Designing a minibinder against a Rheinheimera DUF1349 protein

This site on a DUF1349 domain-containing protein from Rheinheimera poses a mixed chemical problem. Aromatic rings sit beside charged and polar groups, on short strands and the loops around them. A binder has to cover the rings while leaving the polar groups, backbone included, with hydrogen-bond partners or access to water.

The target sequence: MTKASQWFNPPGRYSDGPPLRFTTAAHTDFWQHTHYHFYRDNGHFYYWQSTADQLSLVVEVQVNANSKFDQAGIMLRKDAHNWLKISAEWLSKDQAALGSVNTQNSKSDWASQTIQPATSWTLKVEISQQDAVVFALLGAAWQQLRVLDISHIRENDRICIGIYGCSPDGPGCEVIFHRLDYAESA

The starting design, a minibinder of 69 residues: LDLTEEEALELFREEYPEVYEDYFENEENYDLSLIEFEFDDDEDDDNYYVARFRRKGNQGESRFEVPKQ

In silico complex, binder last:
């Protein structure tokens, strides 16, 4: 199976690497309505497609943040209204967040936990058919952050998977993916 | 829609001043010739306008609800 990678909303500056890096544009996001009364689909998503039953993606991401909510991580996506983003997110010099937003039928559902800032964060998603498990590497151990059904994201068993970044409230930032480890199997 | 583009942008600026600043006053991040802006009545709610922004070449857009008066 041949995998071709492409951008949804290409950033103005990027390098394929390794490491893959890009600069987010100002006021970019992925969000559908909940609490904020806006719909934003102008974040940057670098992706490939798969029909495999078993998928895993591990990334190590550095967010050179300039503003609160500068973020990057993993995305699974069907369309503007159905996706999952898994993020490392800068909040302040003293605080970061690890989290995920599941969007189903234009309704975003956000869960997060605050954590001490670090130079980079390692995130993983493991997919088995219609199930996804989200992890972060904390110390030497994978900590499970979320388990969810992703049937709203698969279309005829096809899924778009990859990395994303955005800057919802600021002028943009550089994000660097030091690790991008993908595997699939039937 | 009875509003000029200038009037529509002023209403948007009043509701979303930080977004307005980023799109229209931060030229280093956006080339204004590359920004498509649309402003219409919200077909689903008579109390709102809808502002839409799309960078030329992007597939996705941002959509903001702007209260009327």
């Amino acid at each position: 199976m041949t995998k071709a990678s492409q951008w949804f909303n290409p950033p103005g500056r990027y390098s394929d690497g390794p490491p893959l890096r890009f600069t987010t544009a100002a006021h970019t996001d992925f969000w559908q309505h909940t609490h904020y009364h806006f719909y934003r689909d102008n974040g940057h998503f670098y992706y490939w497609q798969s029909t495999a039953d078993q998928l895993s993606l591990v990334v190590e991401v550095q967010v050179n943040a300039n503003s609160k909510f500068d973020q990057a991580g993993i995305m699974l996506r069907k369309d503007a209204h159905n996706w999952l983003k898994i993020s490392a997110e800068w909040l302040s010099k003293d605080q970061a967040a690890l989290g995920s937003v599941n969007t189903q039928n234009s309704k975003s559902d956000w869960a997060s936990q605050t954590i001490q800032p670090a130079t980079s964060w390692t995130l993983k998603v493991e997919i088995s058919q219609q199930d996804a498990v989200v992890f972060a590497l904390l110390g030497a151990a994978w900590q499970q952050l979320r388990v969810l059904d992703i049937s709203h994201i698969r279309e005829n068993d096809r899924i778009c998977i990859g990395i994303y970044g955005c800057s919802p409230d600021g002028p943009g930032c550089e994000v660097i993916f030091h690790r991008l480890d993908y595997a699939e199997s039937a | 829609l009875d509003l000029t583009e200038e009037e529509a942008l002023e209403l948007f600026r009043e509701e979303y001043p930080e977004v307005y600043e980023d799109y229209f006053e931060n030229e280093e991040n956006y080339d204004l010739s590359l920004i498509e802006f649309e402003f219409d009545d919200d077909e689903d709610d008579d109390n709102y306008y809808v502002a839409r922004f799309r960078r030329k070449g992007n597939q996705g857009e941002s959509r903001f609800e702007v209260p009327k008066q």

All structures and binding effects here come from computation, not measurement.

At the start, the binder's third strand pairs with the target's backbone at Tyr39 and Asp41, and the loop before it meets the target's Phe8 and Asn9. The binder's second helix and a following loop lie against the target's Ala26, His27 and Pro171. Each mutant is made from the working design, the best so far, and compared with it.

Scoring of F64Y against the target places it above the starting design in predicted binding. The binder's Phe64, on the third strand, rests against the target's Phe38 and Arg40. Tyrosine keeps both contacts and adds a hydrogen bond to Arg40, so its hydroxyl probably accounts for the gain. This mutant becomes the working design.

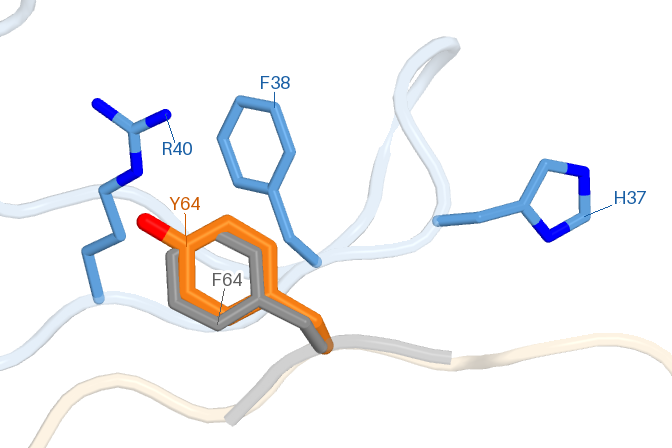
F64Y with the target's His37, Phe38 and Arg40; in close-ups the old side chain is gray, the new one orange and target residues blue. In every panel, a dashed line is a polar contact in that particular model; only those that persist from model to model count as bonds in the text.

The predicted effect of D22E+E65Q on binding is strongly detrimental. The binder's Asp22, in the second helix, hydrogen-bonds to the target's His27, while its Glu65, on the third strand, bonds to the target's His37, including backbone to backbone. The mutant has no reliable placement. Lengthening one acid or neutralizing the other could upset these histidine contacts, but the two effects cannot be separated.

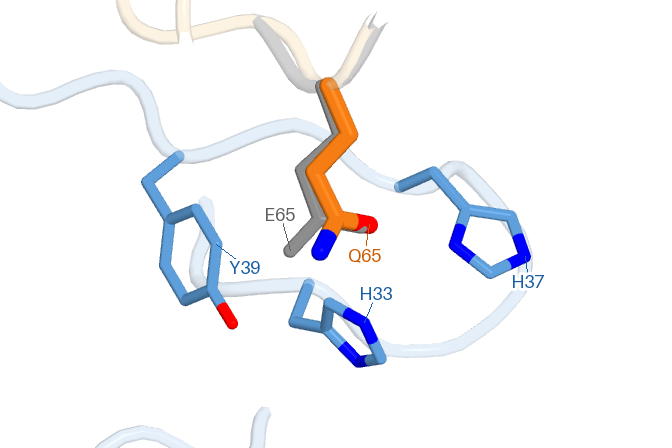
E65Q, laid onto the earlier design's pose, with the target's His33, His37 and Tyr39.

Mutant Y16W, scored against the target, shows essentially no change in predicted affinity. The binder's loop residue Tyr16 only grazes the target's His37. The larger tryptophan lies against both His37 and Phe38, and the binder's Tyr48 also reaches His37. The extra contact brings no clear benefit, and Tyr16 stays.

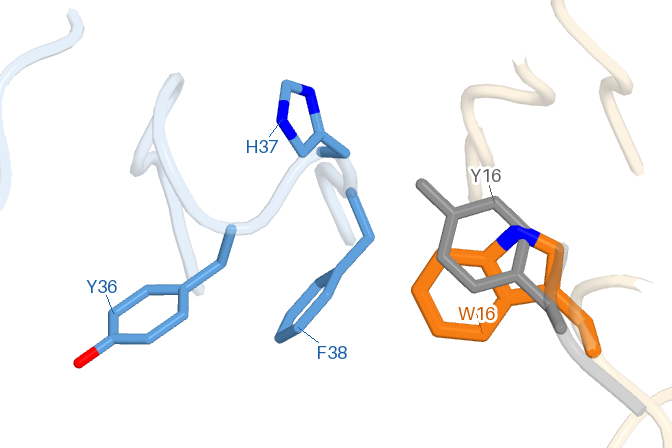
Y16W with the target's Tyr36, His37 and Phe38.

Q59K ranks below the working design in predicted binding. The binder's Gln59, in the loop before the third strand, touches the target's Phe8 and forms hydrogen bonds with Asn9 that involve the backbone of each residue. With lysine, the complex is uncertain. An amide can both donate and accept hydrogen bonds, whereas lysine's charged tip only donates, which may suit this spot less well.

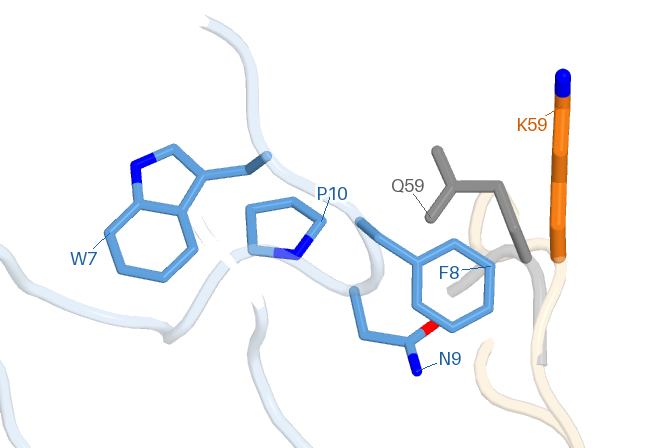
Q59K with the target's Trp7, Phe8, Asn9 and Pro10.

The computed effect of N58A is detrimental. The binder's Asn58, in the same loop, sits against the target's Asn9, and the alanine mutant finds no dependable pose. Trimming the side chain to a methyl group may sacrifice that contact or alter a turn that asparagine helps to shape.

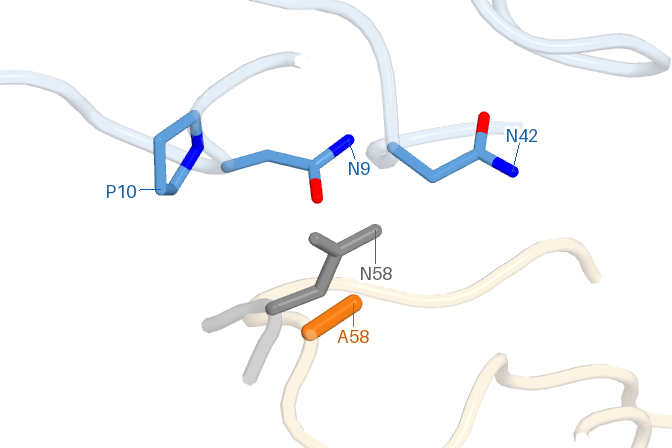
N58A with the target's Asn9, Pro10 and Asn42.

For Q59N, the prediction is a loss in affinity. Asparagine keeps the amide of the binder's Gln59 but is one carbon shorter, and no clear binding geometry emerges. Taken with the lysine result, this suggests that meeting the target's Phe8 and Asn9 takes both glutamine's reach and its amide.

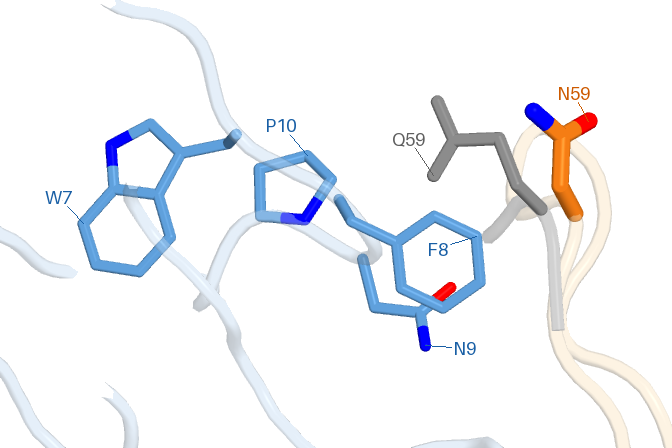
Q59N with the target's Trp7, Phe8, Asn9 and Pro10.

Scoring places E61F below the working design in modelled binding. The binder's Glu61, on the third strand, pairs with the target's Asp41 backbone to backbone. Phenylalanine could in principle keep that bond, yet the mutant cannot be positioned with confidence. The contacts do not explain the loss.

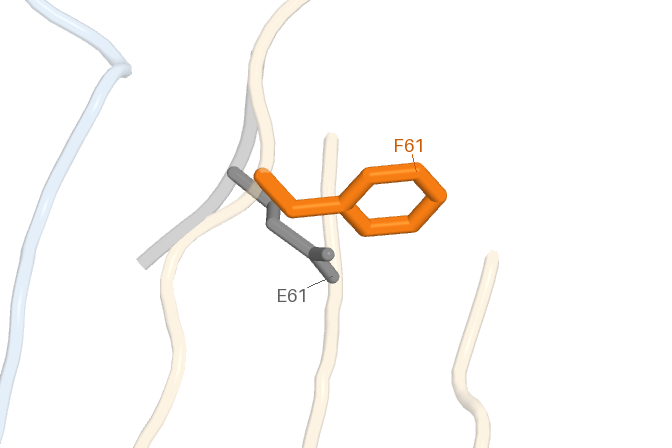
E61F, with no target residue close enough to be drawn.

The effect of E61H on predicted binding is unfavorable. A smaller, more polar ring also leaves the pairing with the target's Asp41 unresolved. Both mutations remove a negative charge and introduce a ring, so either feature could matter, perhaps through the binder's own structure. Glu61 stays.

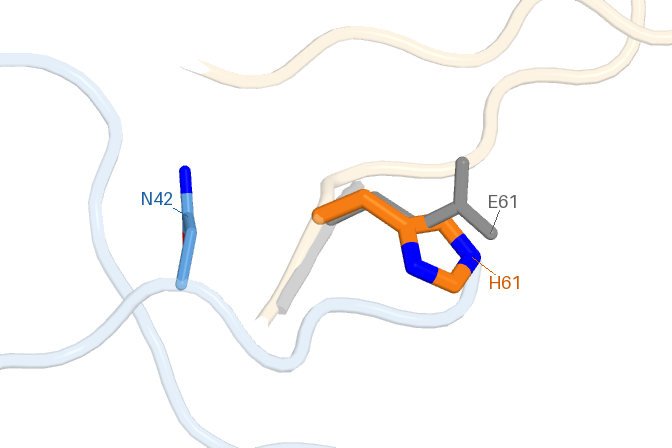
E61H with the target's Asn42.

Mutant Y23R+E65P gives a gain in computed affinity. In the binder's second helix, Tyr23 rests on the target's His27; arginine keeps that contact and adds a hydrogen bond, though it brings its positive charge near the target's Arg40. On the third strand, proline has no backbone NH to donate, and it trades Glu65's bonds to the target's His37 for nonpolar contact with the target's Tyr39.

Other contacts move too. The binder's Tyr30 switches its hydrogen bond from the backbone of the target's Ala26 to that of Asp169, and settles against Gly170 and Pro171. The binder's Asn58 loses contact with the target's Asn9, and its Gln59 no longer packs against Phe8. Neither mutation can be credited alone, and both are carried forward.

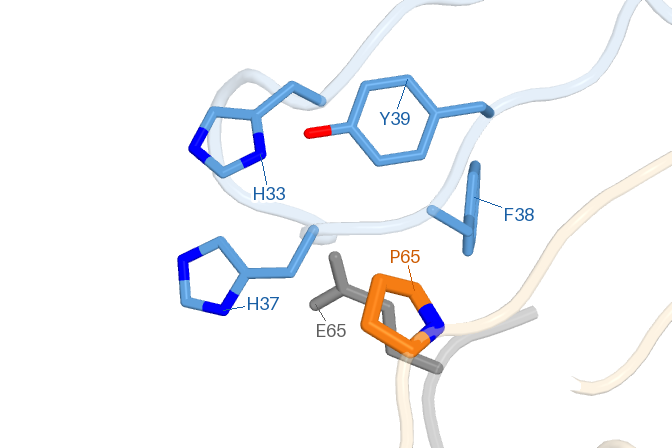
E65P with the target's His33, His37, Phe38 and Tyr39.

Y30M falls far below the working design in predicted binding. The binder's loop residue Tyr30 now touches the target's Ala26, His27, Gly170 and Pro171 and bonds to the backbone of Asp169. The methionine mutant has no credible pose. A flexible thioether offers neither a flat ring nor a hydroxyl, and both plausibly help tyrosine bridge these two target loops.

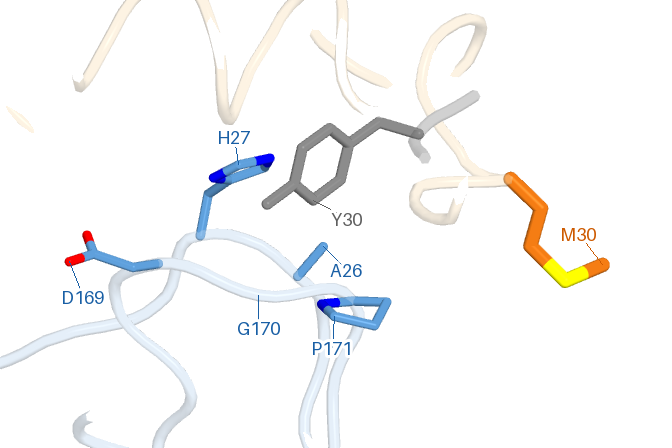
Y30M with the target's Ala26, His27, Asp169, Gly170 and Pro171.

The modelled effect of G60Y+Y64N is severely detrimental. The binder's Gly60, just before the third strand, brushes the target's Phe8, Asp41 and Asn42, where a tyrosine might be crowded. Asparagine at binder position 64 removes the ring that covers the target's Phe38 and may be too short to bond to Arg40. No reliable complex results, and either mutation could be responsible.

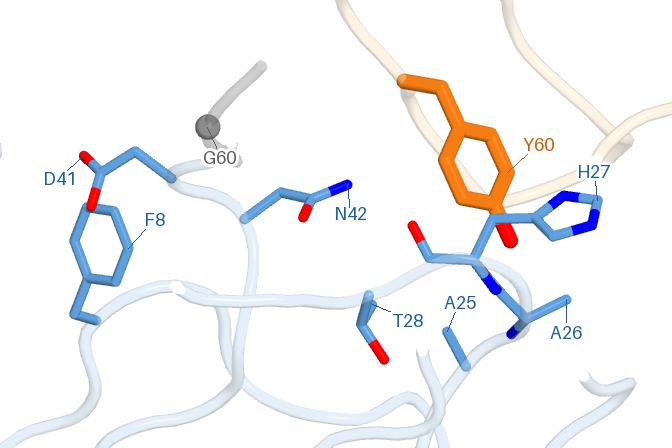
G60Y, laid onto the earlier design's pose, with the target's Phe8, Ala25, Ala26, His27, Thr28, Asp41 and Asn42.

The reversion Y64F brings a large loss in predicted affinity. It removes only the hydroxyl from the binder's Tyr64, yet the pose becomes uncertain. This supports the inference that a ring against the target's Phe38 is not enough and that the hydrogen bond to Arg40 matters.

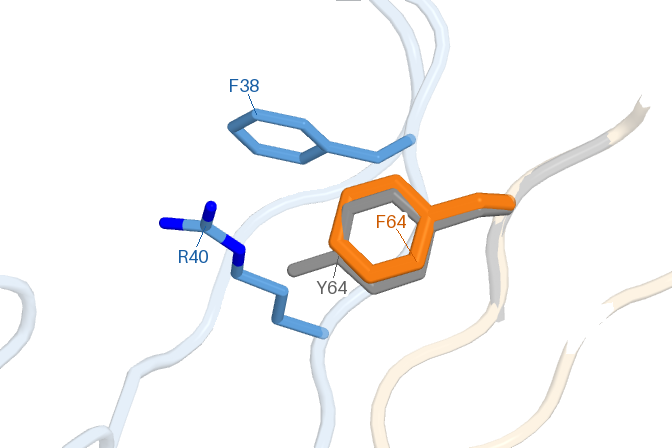
Y64F, laid onto the earlier design's pose, with the target's Phe38 and Arg40.

Scoring puts S62D far beneath the working design in expected binding. The binder's Ser62, on the third strand, lies against the target's Arg40. Aspartate keeps that contact, and it touches and hydrogen-bonds to the target's Asn42, but the pose shifts. The binder's Arg23 exchanges its packing and hydrogen bond with the target's His27 for a bond to that residue's backbone. The binder's Val19 and Pro65 pick up the target's His27 and His37, respectively. Despite the neighboring arginine, a larger, charged group seems to disturb the fit.

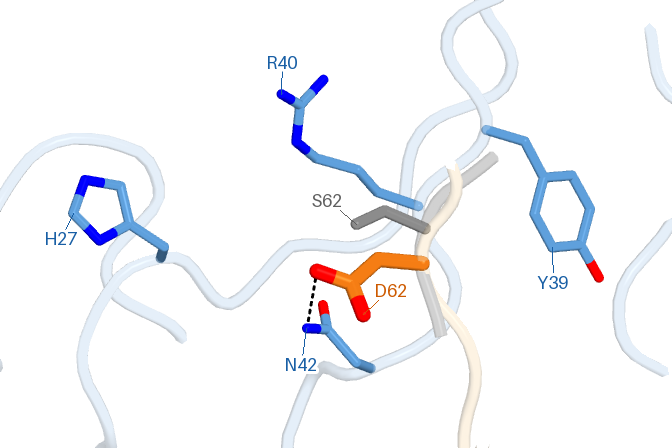
S62D with the target's His27, Tyr39, Arg40 and Asn42.

The predicted effect of R55E is about neutral. The binder's Arg55, on the second strand, touches the target's Ala25, whereas glutamate hydrogen-bonds to the target's Asn42. The pose shifts, and the binder's Arg23 moves away from the target's Arg40 to bond with the backbone of Ala26 and His27. The binder's Asn58 regains the target's Asn9, while its Tyr30 loses His27. These exchanges appear to balance, and Arg55 is retained.

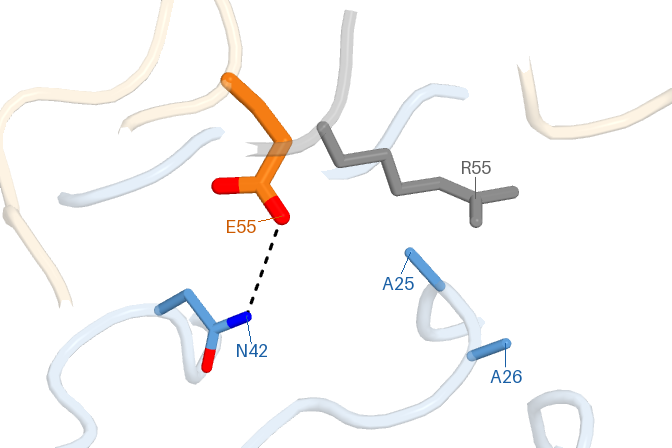
R55E with the target's Ala25, Ala26 and Asn42.

Y16W, scored on the present working design, yields a large gain in predicted affinity. As before, tryptophan turns a glancing contact with the target's His37 into packing against His37 and Phe38; this time the binder's Asn58 also returns to the target's Asn9. The only sequence difference from the earlier attempt is Y23R+E65P. Perhaps the indole is worth more once the binder's Glu65 no longer engages His37, though the contacts do not establish this. Trp16 joins the working design.

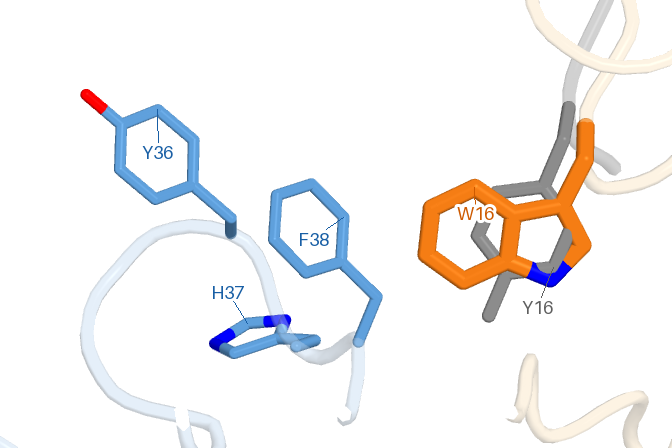
Y16W with the target's Tyr36, His37 and Phe38.

G60A+Y64F ranks far below the working design in computed binding. The binder adopts a different pose, with its Ala60 against the target's Phe8, Asn9 and Asn42. Its Phe64 only skims the target's His27 and Arg40, losing Tyr64's hydrogen bond and its contact with Phe38. Y64F alone was already very costly in the prediction, so this says little about alanine at position 60.

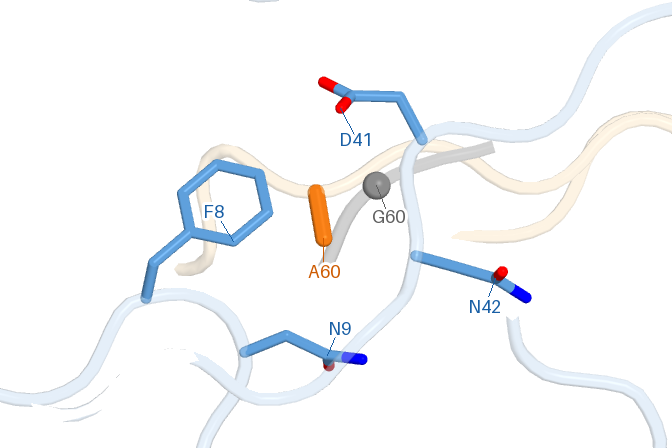
G60A with the target's Phe8, Asn9, Asp41 and Asn42.

The effect of P65I on modelled binding is sharply detrimental. The binder's Pro65 rests on the target's Tyr39, and the isoleucine mutant has no trustworthy placement. Since both side chains are nonpolar, proline's compact ring or its constraint on the backbone probably matters more than hydrophobicity alone.

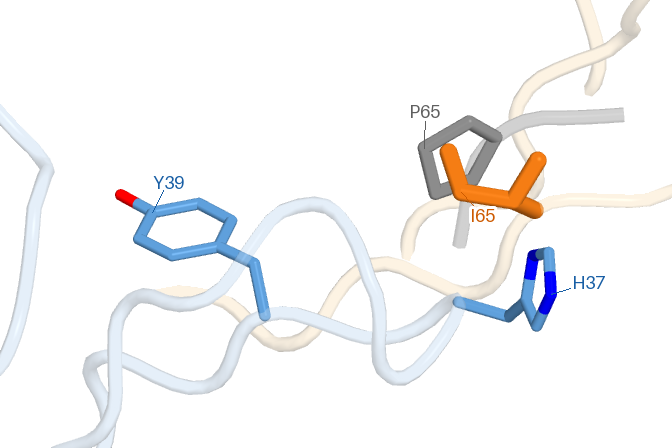
P65I with the target's His37 and Tyr39.

Mutant S62K shows a large drop in predicted affinity. It puts a long, positive side chain where the binder's Ser62 meets the target's Arg40, and the complex is left poorly defined. Repulsion may contribute, but aspartate also fares badly, so a preference for a small, neutral residue better fits both results.

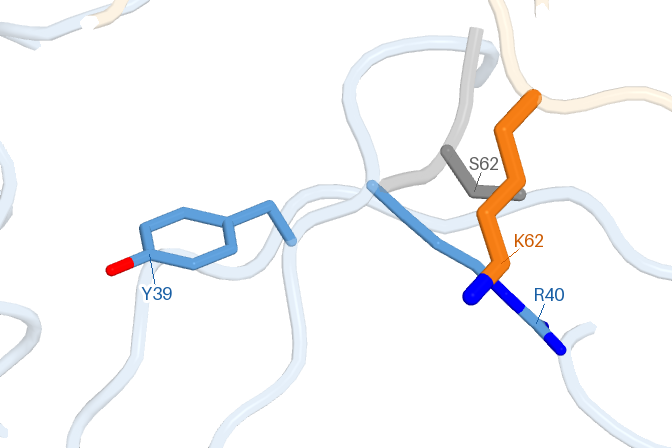
S62K with the target's Tyr39 and Arg40.

The best design overall carries Y16W+Y23R+F64Y+E65P. It is predicted to bind far better than the starting design, and its interface is modelled with confidence.

The final sequence: LDLTEEEALELFREEWPEVYEDRFENEENYDLSLIEFEFDDDEDDDNYYVARFRRKGNQGESRYPVPKQ

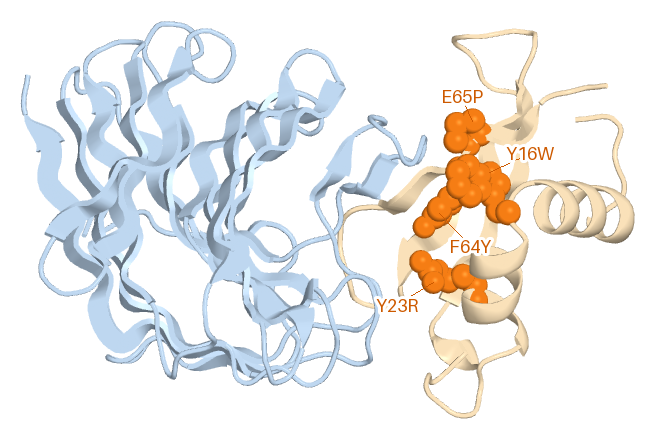
The whole final complex, with the target pale blue, the binder pale orange and side chains that differ from the start as orange spheres.

The predictions favor a binder strand that pairs, through Glu61 and Arg63, with the backbone of the target's Asp41 and Tyr39, flanked by aromatic side chains. Binder position 64 calls for tyrosine, with a ring for the target's Phe38 and a hydroxyl for Arg40. Position 30 favors tyrosine too, spanning the target's Ala26, His27, Gly170 and Pro171 and bonding to the backbone of Asp169. Tryptophan at binder position 16 covers the target's His37 and Phe38, but helps only in the design that has Arg23 against the target's His27 and Pro65 against its Tyr39.

The predictions also favor keeping the binder's amides Asn58 and Gln59 beside the target's Asn9, and the small, neutral Ser62 beside its Arg40. Binder position 55 tolerates either arginine or glutamate, while Asp22 and Gly60 have not been changed in isolation. They argue against either charge at 62, rings at 61, lysine or a shorter amide at 59, alanine at 58, isoleucine at 65, and replacing the tyrosine at 30 or 64.